User: What is the target, and where does the binder sit?

Advisor: It is a DinB family protein from Bacillaceae. The site runs from a largely hydrophobic helical surface to loops bearing polar side chains and exposed backbone.

User: Here are the sequences.

Target: MNLLLLHHLETVRSITLKVLSSVTEQESLVTPDGFSNNIFWNLGHIVYIQEKLVFELAGKKNQLPASYERLFTAETKPSQWKETPPTLIQLKEELMT

Starting 63-residue minibinder: MSALIAYLRASLRILLPILRQAERIAPPRERERRRQIVAEALQELREAGFTDEELERLAREDQ

The two are predicted to dock like this:
């Protein structure tokens, strides 16, 4: 395992969480002009990718609700959501695990 | 490329629009503070060894 790679991953995650601490849930759901997604979606996307990585590395079953695939995969965007997403707090907690 | 490297690239690719979106959505009373938080985040990335050219390239790949 490359210690420099792990340090970079932790740094990026730390910065991401720090920026997210300055944003309210309401703000995170705003899709600004020129974007097809928002901060909330991007956080959900990171959580989805992280879970797939853990699943692939550990050989374990995916533990995220099936709705995450419908909400946060690369082909999705907030304007197409047909179901209630999780809370921002839940997403932040899942990123930290 | 290993799964961890792919995850690092994806995380960076996602962090950059988060920074731009955070600044864009800031209400008037938070605009300067948010700008400072984003500037600090970019500086921390540079100090960690991510060059401005690498960050810009990843931002374009997100299009």
């Amino acid at each position: 395992m490359n210690l420099l790679l792990l340090h970079h991953l932790e740094t990026v995650r730390s910065i991401t969480l720090k920026v997210l601490s300055s944003v309210t849930e309401q703000e995170s759901l705003v899709t600004p002009d020129g974007f097809s997604n928002n901060i909330f979606w991007n956080l959900g996307h990171i959580v989805y990718i992280q879970e797939k990585l853990v699943f692939e590395l550990a050989g374990k079953k995916n533990q995220l609700p099936a709705s995450y695939e419908r909400l946060f995969t690369a082909e999705t965007k907030p304007s197409q959501w047909k179901e209630t997403p999780p809370t921002l707090i839940q997403l932040k907690e899942e990123l930290m695990t | 490329m290993s799964a961890l490297i792919a995850y690092l690239r994806a995380s960076l690719r996602i962090l950059l629009p988060i920074l731009r979106q955070a600044e864009r959505i800031a209400p008037p009373r938070e605009r300067e503070r948010r700008r400072q938080i984003v500037a600090e985040a970019l500086q921390e990335l540079r100090e960690a060894g991510f060059t401005d050219e690498e960050l810009e390239r990843l931002a374009r790949e997100d299009q």

Advisor: All structures, and all gains, losses and neutral effects, are computational estimates, not measurements.

User: Binder I5 touches target L5, and binder R24 meets target P32 and hydrogen-bonds to the D33 backbone. Does I5L+R24K outperform the start?

Advisor: No, predicted performance is on par, so the start stays. The new leucine only grazes its partner, while lysine keeps the backbone bond, probably making it a fair substitute.

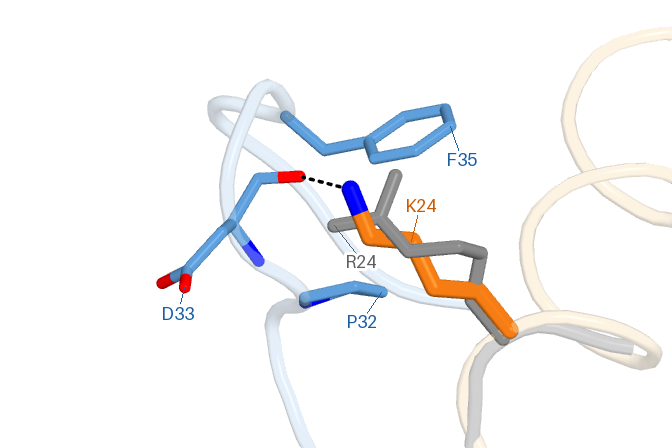
R24K beside target P32, D33 and F35, with the old side chain gray, the new orange and target residues blue. In every panel, a dashed line is a polar contact in that particular model; the text goes by what most predictions agree on, which may be fewer bonds.

User: Binder I18 rests against target N42. Does changing it and R24, in I18Q+R24Y, undermine binding?

Advisor: Yes, in the prediction. Glutamine bonds to the target's I39 backbone, but tyrosine loses the D33 bond, and binder Q21 loses one to target N37. Those losses may outweigh the gain.

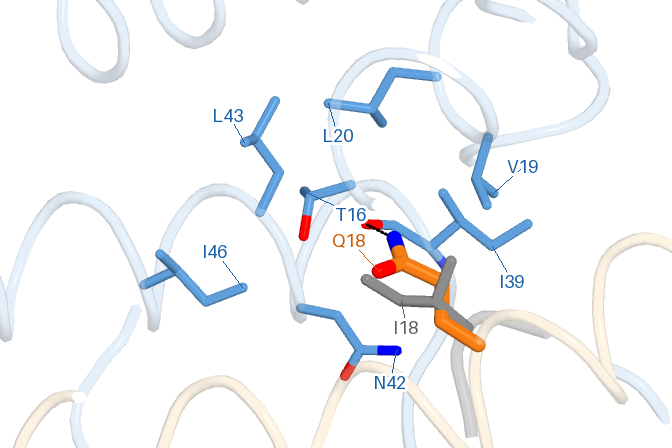
I18Q with target L20, I39 and N42.

User: Binder L12 touches target V12, and binder I25 touches target E27, V30 and P32. Is L12F+I25D an improvement?

Advisor: No, it is a large predicted step backward, with no reliable binding arrangement. Aspartate might repel target E27, or phenylalanine might crowd the interface.

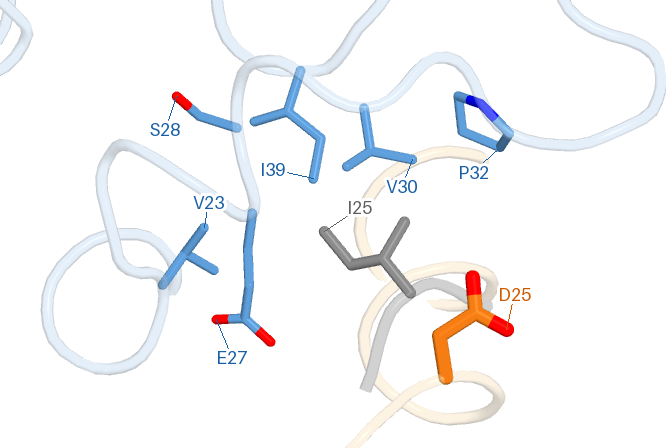
I25D with target E27, V30 and P32.

User: Binder A10 grazes target I49, and binder P17 grazes target F35 and N42. Would A10S+P17Q disrupt binding?

Advisor: No, it enhances predicted binding and becomes the best design so far. Serine remains peripheral, while glutamine lies against target F35. Removing proline may also steady the first helix, though neither mutation is tested alone.

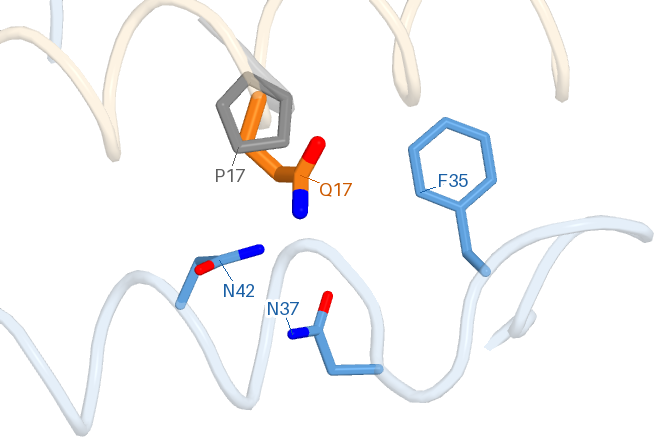
P17Q with target F35, N37 and N42.

User: Binder R9 has no lasting contact, and I25 still meets target E27, V30 and P32. Would R9K+I25L lose grip?

Advisor: No, its modelled grip stays about the same, and it is not kept. Lysine also stays clear, and leucine retains target V30 and P32, apparently enough without E27.

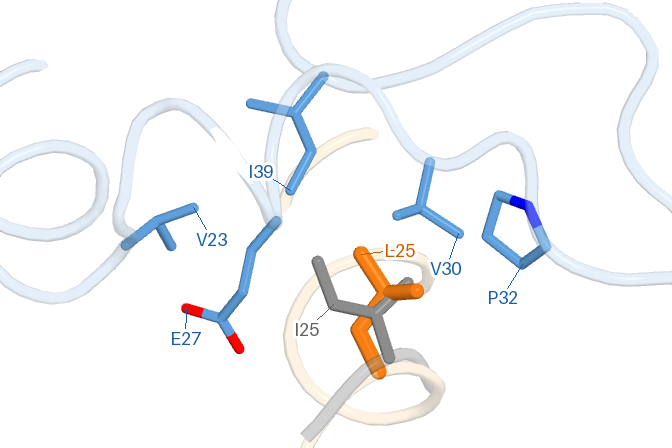
I25L with target E27, V30 and P32.

User: Binder A22 skims target V19, V23 and I39, and binder P27 skims target E27. Does A22I+P27D outperform the best design so far?

Advisor: No, it is predicted to be on par and is left behind. Isoleucine reaches target V23 and aspartate finds no steady partner. Small losses elsewhere may offset the added contact.

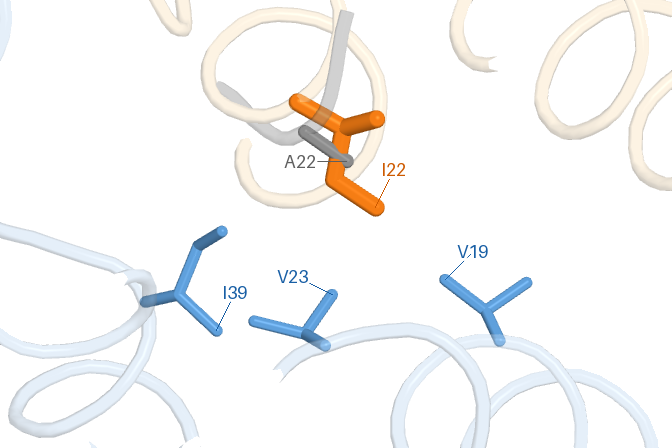
A22I with target V19, V23 and I39.

User: Binder Y7 covers target L9, I49, Q50 and L53 and now bonds to R13, while binder R24 touches target P32. Does Y7E+R24K undermine binding?

Advisor: No, it keeps pace in the prediction, without being adopted. Glutamate retains the three hydrophobic contacts, and lysine bonds to the target's D33 backbone. The ring seems dispensable, unless lysine compensates.

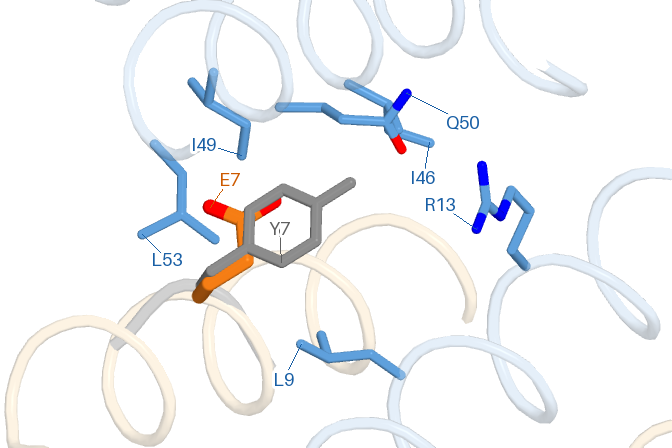
Y7E with target L9, I49 and L53.

User: Binder I18 now touches target I39 and N42, and the backbone of binder A48 bonds to target H8. Is I18W+A48Q an improvement?

Advisor: No, predicted binding is far worse. Tryptophan meets target P32 and I39, and glutamine bonds to H7, H8 and T11, but the binder shifts and its Y7 loses contacts. The added bulk may not fit the original seating.

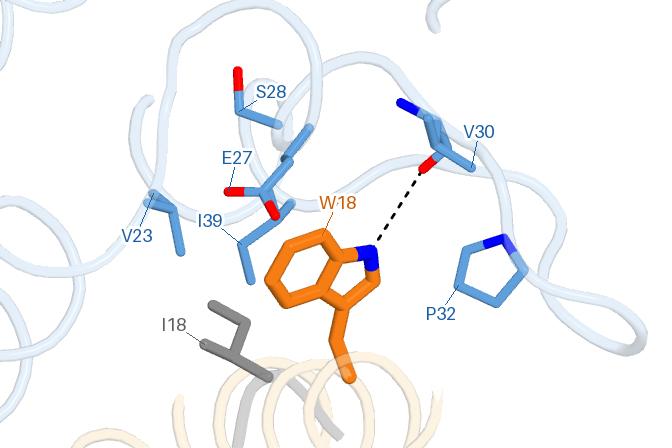
I18W near target P32 and I39, with the old binder overlaid on the new pose.

User: Binder I14 contacts target N42, H45 and I46, and binder A41 brushes target I15 and V19. Would I14T+A41Y disrupt binding?

Advisor: No, predicted binding improves, making this the best design so far. Threonine keeps target N42 and I46, while tyrosine spreads across I15, K18 and V19. The ring plausibly fills space that alanine leaves empty, though threonine may contribute too.

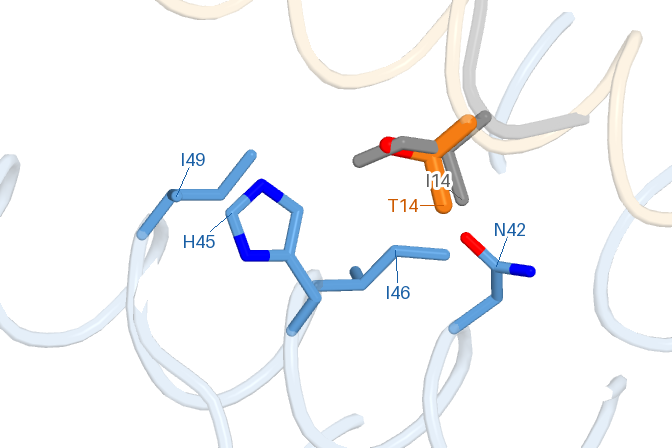
I14T with target N42, H45 and I46.

User: Binder A48 now also touches target T11, and binder Q63 meets target W41 and bonds to N42. Would A48G+Q63R lose grip?

Advisor: Yes, its modelled grip loosens. Glycine's backbone bonds to target H7 and H8, but the T11 contact goes, and arginine trades both partners for a bond to H45. Glycine may also destabilize the helix end.

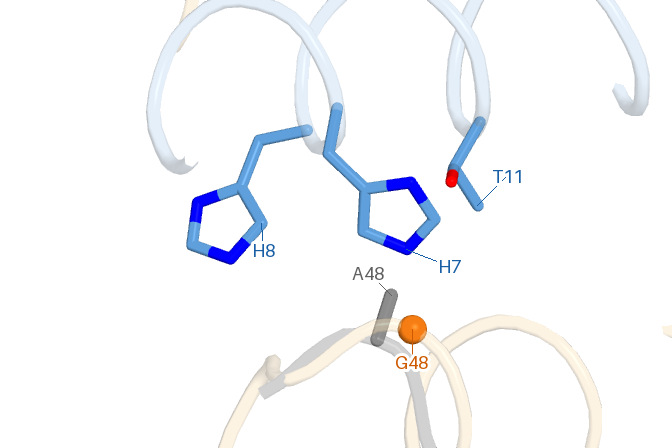
A48G with target H7, H8 and T11.

User: Binder S11 grazes target V12 and I49, and binder L15 sits against target V12, I15 and T16. Does S11L+L15F outperform the best design so far?

Advisor: No, it is predicted to underperform badly. Both new side chains reach target L9 and I46, among others, but the binder moves and loses contacts near its N-terminus. They probably overfill the interface's centre.

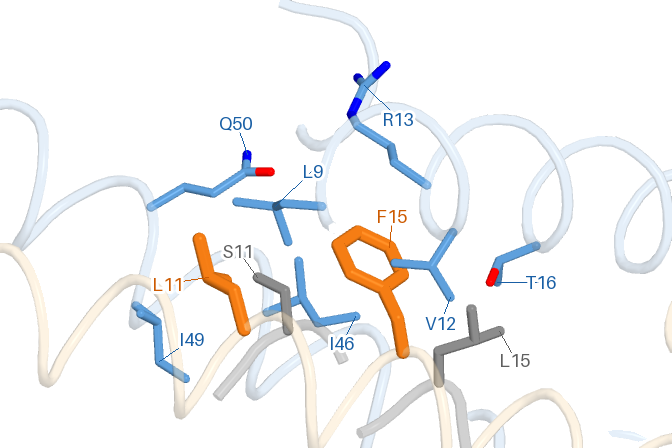
S11L+L15F with target L9, V12, T16 and I46.

User: Binder T14 meets target N42 and I46, and binder R20 meets target F35. Does T14Y+R20W undermine binding?

Advisor: Yes, predicted binding falls. Tyrosine touches target W41, H45 and I46 but leaves N42, and tryptophan merely keeps F35. A ring may be too large at position 14, though either mutation could be responsible.

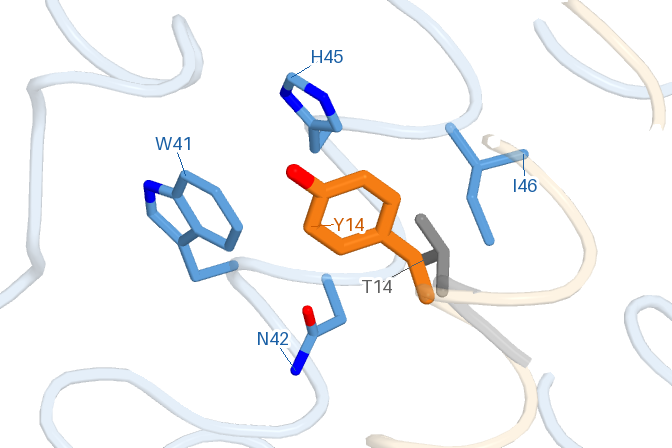
T14Y with target W41, N42, H45 and I46.

User: Binder L8 contacts target L5, H8 and L9. Binder Q21 bonds to target N37 and N42 and the N37 and I39 backbones. Is L8A+Q21L an improvement?

Advisor: No, it is a predicted step backward. Alanine keeps only target L9, and leucine occupies glutamine's spot without its hydrogen bonds. Both losses probably matter.

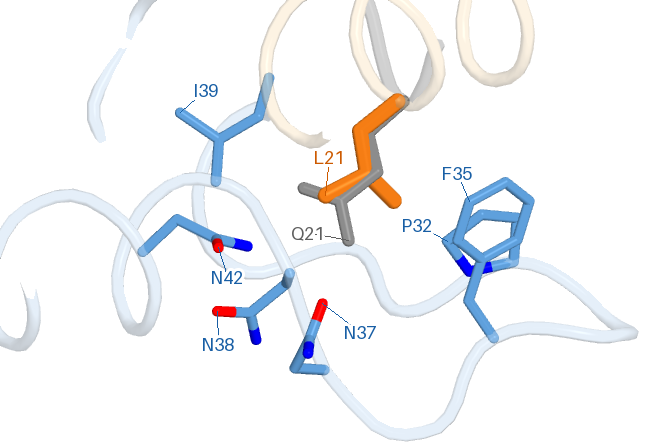
Q21L with target F35, N37, I39 and N42.

User: Binder I18 now touches target V19, I39 and N42, while binder E44 touches target I15 and forms a salt bridge with K18. Would I18M+E44K disrupt binding?

Advisor: No, it enhances predicted binding and becomes the best design so far. Lysine gives up the salt bridge, but methionine reaches target L20 while keeping I39 and N42, and binder Q17 gains bonds to target N37 and N42. Methionine's flexibility may allow a closer fit, though its effect is not isolated.

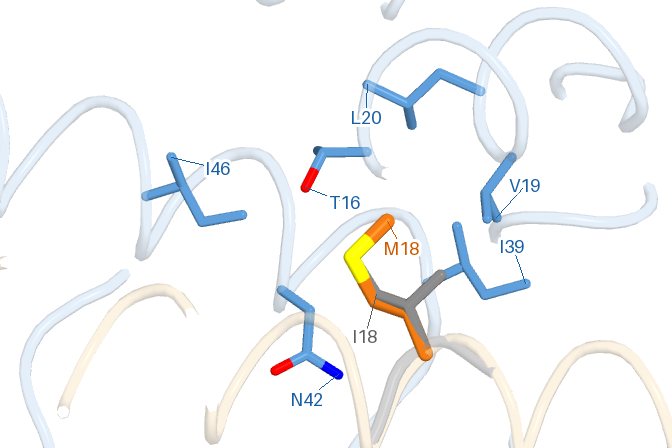
I18M with target L20, I39 and N42.

User: Binder G49 skims target H8, and binder F50 rests on target H8 and V12. Would G49Q+F50Y lose grip?

Advisor: Yes, its modelled grip loosens greatly. Glutamine finds no steady partner, and tyrosine leaves target V12 and bonds to the L4 backbone. Binder K44 also nears the like-charged target K18. The loop may need glycine's flexibility, or phenylalanine's nonpolar tip.

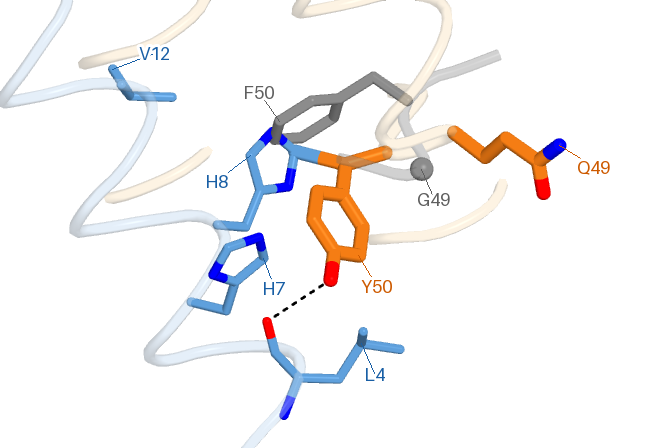
G49Q+F50Y with target L4, H8 and V12.

User: Binder T14 touches target N42 and I46, and binder Y41 covers target I15, K18 and V19. Does T14N+Y41W outperform the best design so far?

Advisor: No, predicted performance is on par, so it is not kept. Tryptophan covers the same patch. Asparagine bonds to target N42 and H45, but binder Q17 loses its N42 bond, perhaps cancelling the gain.

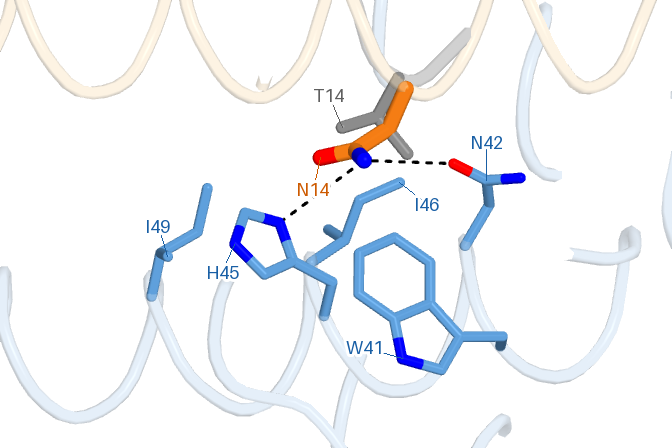
T14N with target N42, H45 and I46.

User: Which design is best overall, and what does this target want?

Advisor: The best carries A10S+I14T+P17Q+I18M+A41Y+E44K. It is predicted to bind far better than the start, with a confidently modelled interface.

Final sequence: MSALIAYLRSSLRTLLQMLRQAERIAPPRERERRRQIVAEYLQKLREAGFTDEELERLAREDQ

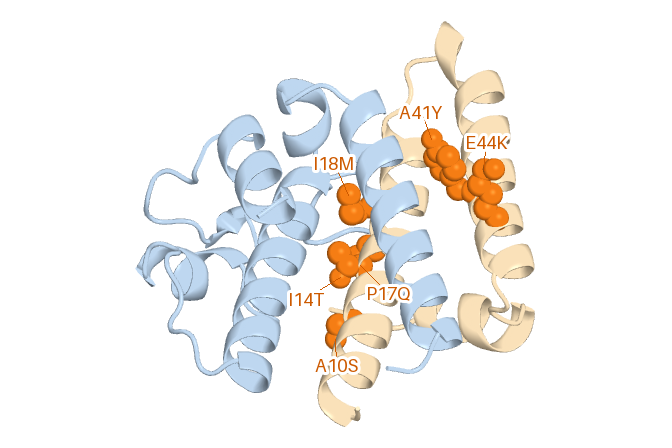
The final complex, with the target pale blue, the binder pale orange and mutated side chains as orange spheres.

Advisor: With the caveat that all mutations come in pairs, the predictions favor a hydrophobic strip of binder L4, L8, L12 and L15 along the target's first helix, with F50 against target H8 and V12. They favor an aromatic at binder 41 over target I15, K18 and V19, and flexible methionine at 18 beside target L20 and I39.

Toward the target's loop, they favor glutamines at binder 17 and 21 bonding to target N37 and N42, a compact polar residue at 14, arginine or lysine at 24, and isoleucine or leucine at 25. Binder 7 tolerates tyrosine or glutamate, and the salt bridge from 44 appears expendable.

They argue against extra bulk at binder 11, 12 and 15, rings at 14 and 18, aspartate at 25, and disturbing the A48, G49 and F50 turn. Additional contacts bring no predicted benefit in the mutants where the binder shifts to make them.